The target is a cyclase, possibly a single domain of one, from a bacterium of the Terrabacteria group. The site centers on a helix and the loop that follows it, with neighboring loops at its edges.

Target sequence: MTFMLTRIQVGDYDAWKPMFDKDEPGARGSAKGYRILRSVDNPGEVTLLIEFASVDDAKVGRERLLASGVLDRFADKDLPKIVEEAEAHTY

The binder is an antibody Fv, starting from: VH: QVQLQQPGAELVRPGASVKLSCKASGYTFTTSAMNWFKQRPDQGLEWIGRIAPLDGNTHYNQKFKDKAILTVDRSSSTAYMQLSSLTSEDSAVYYCTRLGFDPDLKTPTLYWGQGTSVTVSS VL: DVVMTQTPLSLPVSLGDQASISCRSSQTLPPEFEDLLLHWYLQKPGQSPKLLIYKISNRASGVPDRFSGSGSGTDFTLKISRVEAEDLGVYFCSQILLLPLTFGGGTKLEIK

Predicted complex (target, then binder):
């Protein structure tokens, strides 16, 4: 599985979430799904895992996100990375 | 066809302000940041700042923080840059540029307006 | 800030010569982005810059194969194998990943 992985300090999660849901940049246009992970000790910090069918699809989504400028207002963030699942296991 | 329409020239007095316009067409205005660049004759390009039309958020080059104000009017798909306290050092060509995704090249790239030549003269 | 340093600033050539332009960034972009946002532009007199090479080495639509880009890390090169009159103008390298967006100082390609 291929993911776009992004960490963002969004501050107010409930204020941020509607913007994420709209996806006006179209970054998730070809996405298969997503997970939003919130830091337990810092609930305004999110980690986004956006699943894509391929690395090429993920790169398109990332390029749309970067071009839109919507990340600029978040000073504390990691730029989106493209990663592949090496292993998943359930205990 | 992405188009960024800018007026060709502005003649302004020292100490005045000017508001430059950049009318966008051929894409969804809210999907791409609008950047502004300054180019003096035979010199390089200086990034002034950019504005995300979706939420109006701006990010400025520190050099231009007290010189330029970027705004958008989403209803007219127009970006604006106001330059204040003009001096001869502000005489330049000013470009608006769109950070956009080129679907054929599969890359973000800059689409350029034709530029506005600002002349500050006494 | 990422500083893009071009050399030479002026490149006088004869038609048919090979031309080579160097661009150095003050820092390495994150490795996964290195080839996404390093672009070369050509600006002819009285015109806006036009995309020439994207992602280090890919020619934009309609760009002749006498243009080639290469490089990695902090060092990048644009080459023109046989300069033609239509190639005259100012060449810029750029990075558009990190703010402030930065361009090289430009290289003016001109006839001797």
């Amino acid at each position: 599985m291929t993911f776009m992985l992004t960490r963002i300090q969004v501050g107010d999660y409930d204020a941020w979430k509607p913007m994420f849901d709209k996806d006006e940049p179209g970054a998730r246009g070809s996405a298969k799904g997503y997970r939003i992970l919130r830091s337990v000790d810092n609930p305004g910090e999110v980690t986004l895992l956006i699943e894509f069918a391929s690395v090429d699809d993920a790169k398109v989504g990332r390029e749309r996100l970067l071009a839109s400028g919507v990340l600029d207002r978040f000073a504390d963030k990691d730029l989106p990375k493209i990663v592949e699942e090496a292993e998943a296991h359930t205990y | 066809q992405v188009q960024l329409q800018q007026p060709g020239a502005e003649l302004v007095r020292p100490g005045a302000s000017v508001k430059l316009s950049c009318k966008a067409s051929g894409y969804t205005f809210t999907t791409s940041a609008m950047n502004w660049f300054k180019q003096r004759p035979d010199q390089g390009l200086e990034w002034i700042g950019r504005i995300a039309p979706l939420d109006g958020n701006t990010h400025y080059n520190q050099k231009f923080k007290d010189k330029a104000i970027l705004t958008v009017d989403r209803s007219s798909s127009t970006a604006y840059m106001q330059l204040s306290s003009l001096t001869s050092e502000d005489s330049a060509v000013y470009y608006c540029t769109r950070l956009g995704f080129d679907p054929d090249l599969k890359t973000p790239t800059l689409y350029w307006g034709q530029g506005t030549s600002v002349t500050v003269s006494s | 800030d990422v500083v893009m340093t071009q050399t030479p600033l002026s490149l006088p050539v004869s038609l048919g010569d090979q031309a080579s332009i160097s661009c150095r960034s003050s820092q390495t972009l994150p490795p996964e982005f290195e080839d996404l946002l390093l672009h070369w532009y050509l600006q002819k007199p009285g015109q806006s810059p036009k995309l020439l090479i994207y992602k280090i080495s890919n020619r934009a639509s309609g760009v002749p194969d006498r243009f080639s880009g290469s490089g990695s890390g902090t060092d990048f090169t644009l080459k023109i194998s046989r300069v033609e009159a239509e190639d005259l103008g100012v060449y810029f390298c750029s990075q558009i990943l990190l703010l402030p967006l930065t361009f090289g100082g430009g290289t003016k390609l001109e006839i001797k």

Antibody residues are marked HC (heavy chain) or LC (light chain) and numbered sequentially along each chain; unmarked residues belong to the target. All structures are models, and each outcome is a prediction drawn from the modeled interface rather than a measurement.

Initially, HC Leu99, Phe101 and Pro108 in CDR-H3 lie along the helix from Val60 to Ala67. In CDR-H2, HC Arg50 and Asp55 form salt bridges with Asp72 and Arg73, while LC Phe33 rests against Arg62, Leu66 and Leu79. The best design so far, called the parent, is the basis and comparison for each trial.

## Trial 1: HC 55 and 57, LC 36

HC p.Asp55Glu/p.Asn57Arg with LC p.Leu36Asp is predicted to impair binding. HC Glu55 keeps the salt bridge to Arg73, but HC Arg57 puts a positive charge beside that same arginine. In CDR-L1, LC Asp36 pairs with Arg62 while sitting close to the negative Glu63. These repulsions may outweigh the new salt bridge, and the starting design stays.

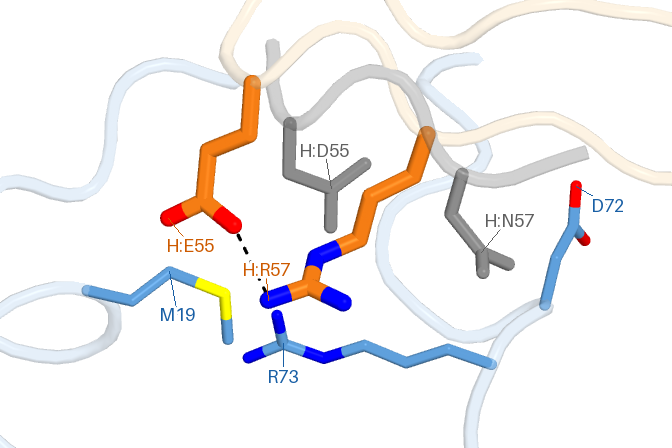
HC p.Asp55Glu/p.Asn57Arg near Met19, Asp72 and Arg73, with old side chains gray, new ones orange and target residues blue. Here and below, any dashes link polar atoms that lie close in one sampled model; the description keeps to bonds found in a majority of the models.

## Trial 2: HC 32

With HC p.Ser32Leu in CDR-H1, predicted binding is reduced. The serine only grazes Ala67 and Ser68. Leucine settles against Ala67, but HC Phe101 loses Val60, suggesting that the added bulk disturbs CDR-H3. The mutation is dropped.

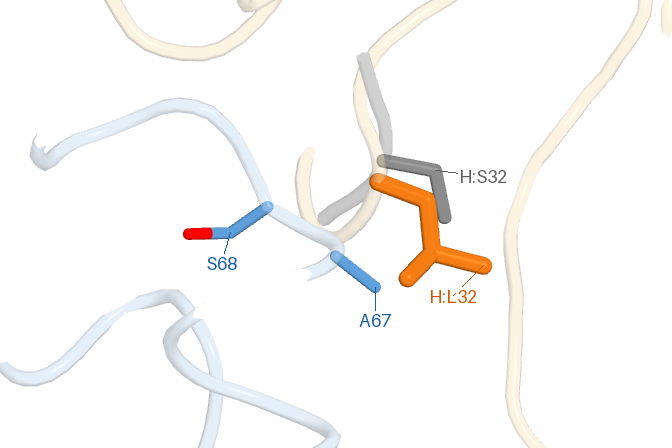
HC p.Ser32Leu beside Ala67 and Ser68.

## Trial 3: HC 57

HC p.Asn57Tyr is predicted to improve binding. Asparagine contacts only Arg73, whereas tyrosine spans Asp72 and Arg73, probably because a broad, neutral ring can cover opposite charges without repelling either. HC Thr30 also gains a hydrogen bond to Glu24, although HC Ala52 loses its packing with Gly69. This design becomes the parent.

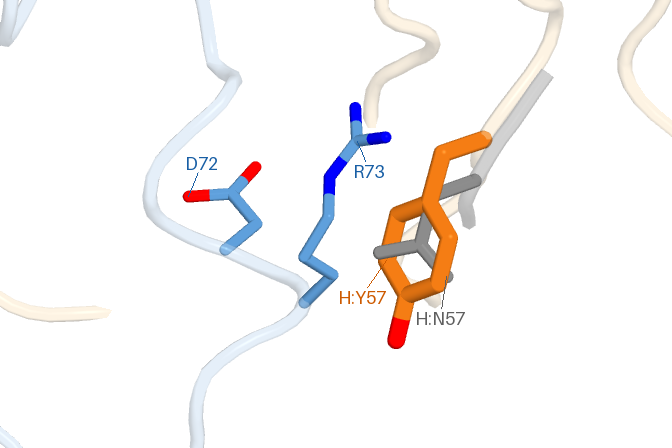
HC p.Asn57Tyr beside Asp72 and Arg73.

## Trial 4: HC 50 and 57, LC 33

The variant HC p.Arg50Lys/p.Tyr57Asp with LC p.Phe33Tyr is predicted to bind much more weakly. HC Lys50 retains the Asp72 salt bridge and hydrogen-bonds to the Gly69 backbone. HC Asp57 pairs with Arg73 but no longer covers Asp72. LC Tyr33 gives up Leu66 while bonding to the backbone of Leu79 and Pro80, and HC Ala33 loses its backbone bond to Ala67. The new polar contacts, which carry a cost in shed water, apparently cannot replace what is lost. The parent stands.

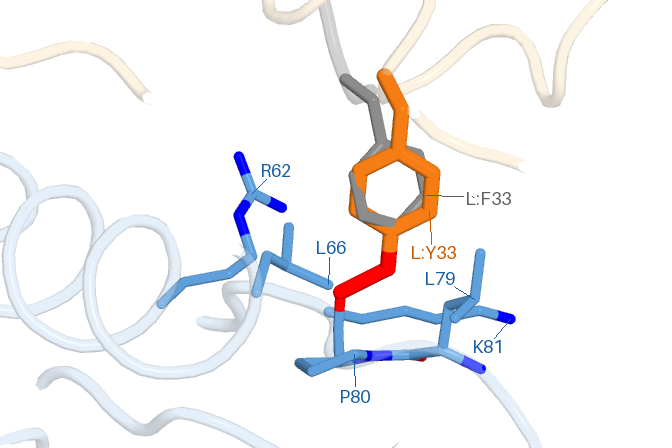
LC p.Phe33Tyr with Arg62, Leu66, Leu79, Pro80 and Lys81.

## Trial 5: HC 52 and 108

HC p.Ala52Thr/p.Pro108Ile is expected to enhance affinity. Where alanine hardly reaches the target, HC Thr52 fits against Gly69 and Val70 and hydrogen-bonds to the Gly69 backbone. HC Ile108 keeps the proline's contact with Glu63, extends to Ala67 and adds a backbone hydrogen bond to Glu63, plausibly through the amide hydrogen that proline lacks. HC Phe101 also picks up Arg64. Either mutation could contribute, and both are carried forward.

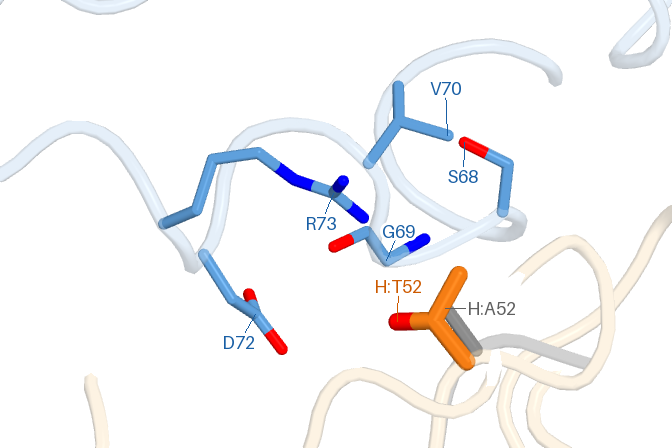
HC p.Ala52Thr with Ser68, Gly69, Val70, Asp72 and Arg73.

## Trial 6: HC 52 and 57, LC 33

Combining HC p.Thr52Ser/p.Tyr57Asn with LC p.Phe33Tyr is predicted to be harmful. Lacking threonine's methyl group, HC Ser52 leaves Gly69 and Val70 and bonds to the Ser68 backbone instead. HC Asn57 gives up Asp72, and LC Tyr33 again loses Leu66, this time bonding to the Pro80 backbone. Thinner packing at each position is a likely cause, and the parent is retained.

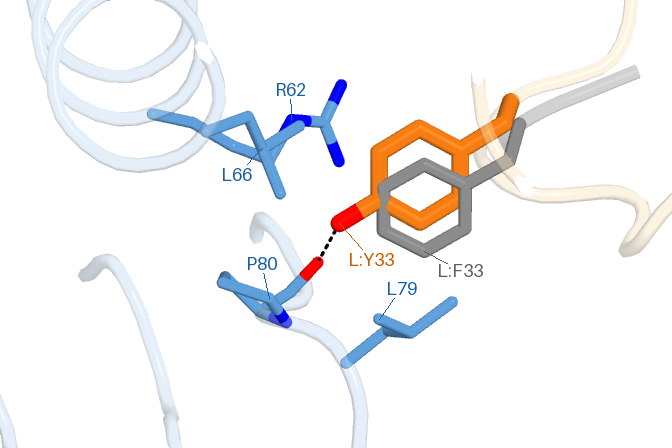
LC p.Phe33Tyr among Arg62, Leu66, Leu79 and Pro80.

## Trial 7: HC 31 and 55, LC 99

Predicted binding is sharply reduced by HC p.Thr31Ser/p.Asp55Leu with LC p.Leu99Trp. HC Ser31 stays as peripheral as the threonine. HC Leu55 touches Met19 and Arg73 but forfeits the salt bridge, probably a poor exchange beside a charged group. In CDR-L3, LC Trp99 finds no lasting contact where leucine brushed Asp72, and LC Leu97 loses Leu79. The variant is set aside.

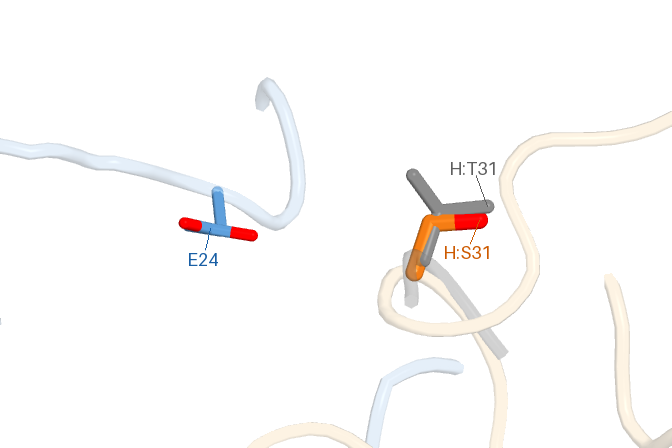
HC p.Thr31Ser near Glu24.

## Trial 8: HC 31 and 52

HC p.Thr31Ser/p.Thr52Ala is expected to reduce affinity. HC Ser31 remains at the margin. HC Ala52 still meets Gly69 but loses the hydrogen bond and the Val70 contact. Although HC Leu54 takes up Val70, LC Leu97 slips from Leu66 and Leu79. The result hints that threonine's hydroxyl and methyl groups are useful at HC 52, and the parent keeps its place.

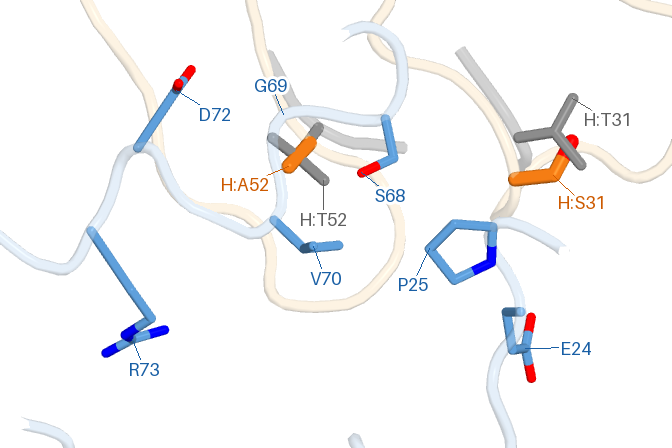
HC p.Thr31Ser/p.Thr52Ala with Glu24, Pro25, Ser68, Gly69, Val70, Asp72 and Arg73.

## Trial 9: HC 31 and 54, LC 37

Predicted binding is improved by HC p.Thr31Ser/p.Leu54Ala with LC p.Leu37Phe. HC Ser31 touches the target only lightly, and HC Ala54 preserves the Glu24 contact with less bulk. In CDR-L1, LC Phe37 reaches Glu63 and Leu66, where leucine had no stable contact. HC Ala33 gains a backbone bond to Ser68, while LC Leu97 loses Leu79. The ring's new coverage of the helix is a plausible explanation, though it is not tested alone. All three mutations enter the parent.

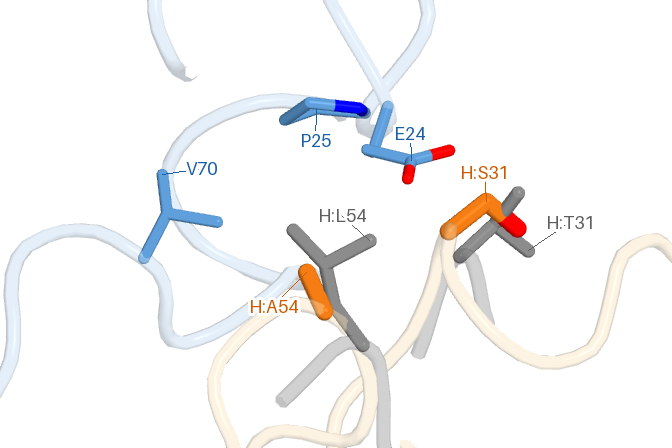
HC p.Thr31Ser/p.Leu54Ala near Glu24, Pro25 and Val70.

## Trial 10: HC 33, 50 and 107

HC p.Ala33Tyr/p.Arg50Asn/p.Thr107His is predicted to impair binding severely. HC Tyr33 spreads over Ser68, Gly69 and Asp72, hydrogen-bonding to the latter two, and HC His107 bonds to Glu63, which threonine only skimmed. However, HC Asn50 abandons the Asp72 salt bridge, the backbone bond from HC 33 to Ser68 disappears, and HC Thr52 loses its hold on Gly69 and Val70. The tyrosine may be crowding out better interactions. The parent is kept.

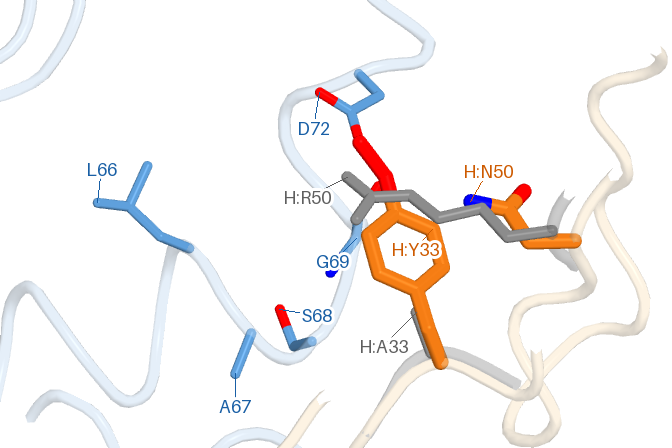
HC p.Ala33Tyr/p.Arg50Asn with Leu66, Ala67, Ser68, Gly69 and Asp72.

## Trial 11: HC 30

HC p.Thr30Asn leaves predicted binding essentially unchanged. Asparagine preserves the hydrogen bond to Glu24 and adds some packing against it, but the framework residue HC Arg74 loses its salt bridge to the same glutamate. Gain and loss seem to cancel, and threonine stays.

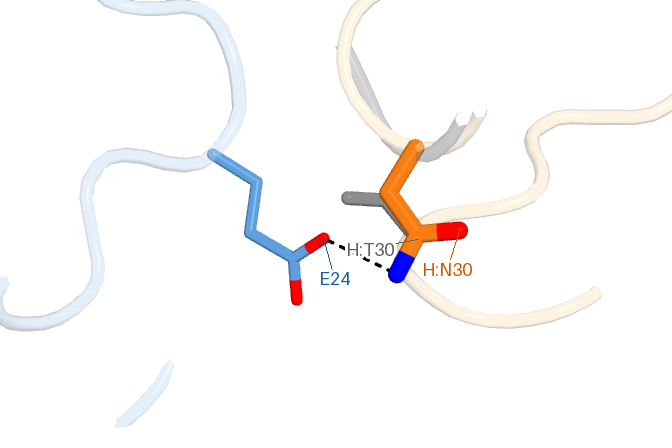
HC p.Thr30Asn beside Glu24.

## Trial 12: HC 31, 50 and 57

HC p.Ser31His/p.Arg50Ile/p.Tyr57Met is expected to reduce affinity greatly. HC His31 leans on Pro25 and Gly26, HC Thr30 shifts its bond to the Glu24 backbone, and HC Ala33 loses its bond to Ser68. HC Ile50 cannot form a salt bridge with Asp72, and HC Met57 contacts only Arg73. Stripping Asp72 of both its countercharge and its aromatic cover probably accounts for much of the loss. The variant is discarded.

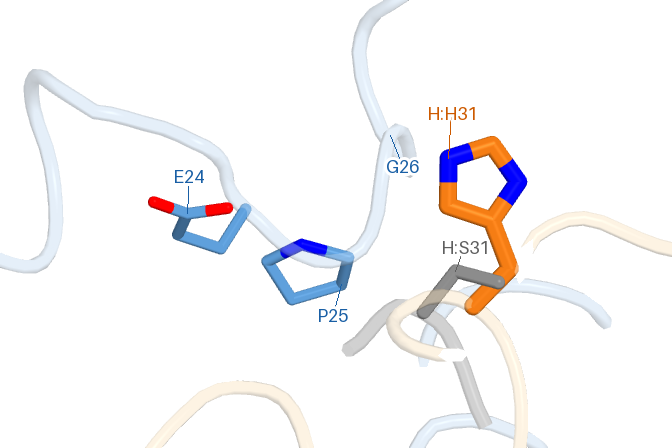
HC p.Ser31His near Glu24, Pro25 and Gly26.

## Trial 13: HC 55, 99 and 101

With HC p.Asp55Ser/p.Leu99Ile/p.Phe101Asn, the antibody is predicted to bind more weakly. HC Ser55 loses the Arg73 salt bridge, while HC Ile99 still meets Ala67. HC Asn101 offers a hydrogen bond to Glu63 in place of a ring lying across Val60, Glu63 and Arg64. HC Ile108 also loses Ala67 and its backbone bond, and HC Arg74 its salt bridge. Lost charge pairing and a looser CDR-H3 could both be responsible, and the parent remains.

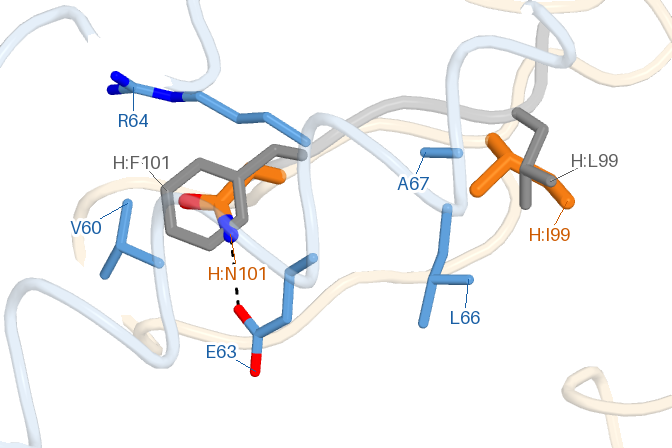
HC p.Leu99Ile/p.Phe101Asn with Val60, Glu63, Arg64, Leu66 and Ala67.

## Trial 14: HC 32 and 99

HC p.Ser32Ala/p.Leu99Ile is predicted to be harmful. HC Ala32 grazes Ala67 and Ser68 as serine did, and HC Ile99 keeps the leucine's contact with Ala67. Elsewhere, LC Phe37 loses Leu66, but the contacts at the mutated positions do not explain the result. Neither mutation is kept.

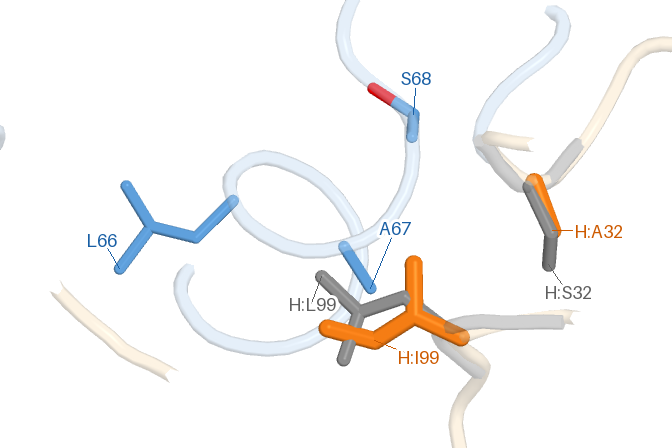
HC p.Ser32Ala/p.Leu99Ile near Leu66, Ala67 and Ser68.

## Trial 15: HC 57

For HC p.Tyr57Lys, predicted binding is reduced. Lysine lies against Arg73 but loses Asp72, forming no salt bridge with it. A narrow, positive side chain appears to suit this surface less well than a neutral ring, so tyrosine stays.

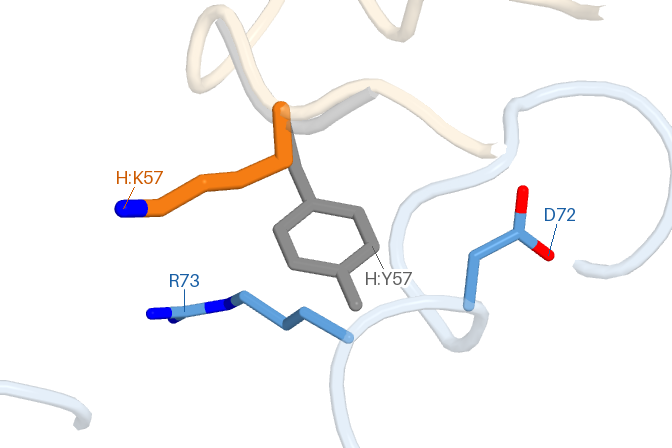
HC p.Tyr57Lys beside Asp72 and Arg73.

## Trial 16: HC 50 and 100

A large drop in affinity is expected from HC p.Arg50Lys/p.Gly100Arg. HC Lys50 maintains the Asp72 salt bridge. HC Arg100 makes no consistent contact, although the glycine lay close to Ala67. HC Thr30 loses its bond to Glu24 and LC Phe37 loses Leu66. Replacing glycine may distort CDR-H3, though the lysine could share the blame. The parent is retained.

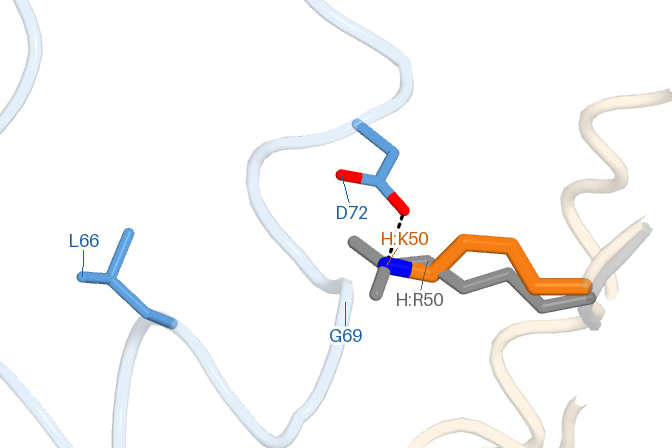
HC p.Arg50Lys with Leu66, Gly69 and Asp72.

## The resulting design

The best design overall comes from trial 9 and carries HC p.Thr31Ser/p.Ala52Thr/p.Leu54Ala/p.Asn57Tyr/p.Pro108Ile with LC p.Leu37Phe. It is predicted to bind much more tightly than the starting antibody, and its interface is modeled with confidence.

Final sequence: VH: QVQLQQPGAELVRPGASVKLSCKASGYTFTSSAMNWFKQRPDQGLEWIGRITPADGYTHYNQKFKDKAILTVDRSSSTAYMQLSSLTSEDSAVYYCTRLGFDPDLKTITLYWGQGTSVTVSS VL: DVVMTQTPLSLPVSLGDQASISCRSSQTLPPEFEDLFLHWYLQKPGQSPKLLIYKISNRASGVPDRFSGSGSGTDFTLKISRVEAEDLGVYFCSQILLLPLTFGGGTKLEIK

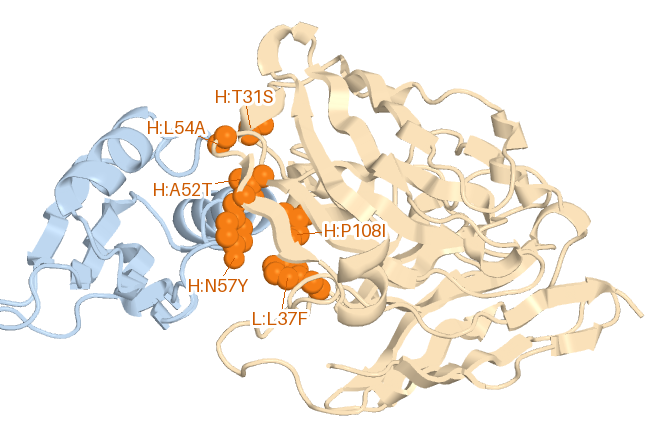
The whole final complex, with the target pale blue, the binder pale orange and side chains that differ from the start shown as orange spheres.

## What this target wants

At Asp72 and Arg73, the predictions favor opposite charges, supplied by HC Arg50 and Asp55, and a neutral aromatic ring across the pair. HC Tyr57 has the most direct support, from single mutations; most other preferences are inferred from combinations. HC Thr52 suits Gly69 and Val70, providing both a hydrogen bond and close packing.

Along the helix, the favored designs use hydrophobic side chains: HC Leu99, Phe101 and Ile108, with LC Phe33 and Phe37 around Leu66. LC Lys55 pairs with Glu63, and the backbone of HC Ala33 bonds to Ala67 and Ser68. At Glu24, either threonine or asparagine serves as the hydrogen-bond donor at HC 30, and alanine appears sufficient at HC 54.

The predictions argue against positive charge at HC 57, giving up the Asp72 or Arg73 salt bridges, and extra bulk at HC 32 and possibly HC 33 and 100. Even the conservative lysine at HC 50 and tyrosine at LC 33 appear only in variants predicted to bind more weakly. Overall, the models favor extending the packing while preserving existing charge pairs and backbone bonds, over trading that packing for new polar contacts.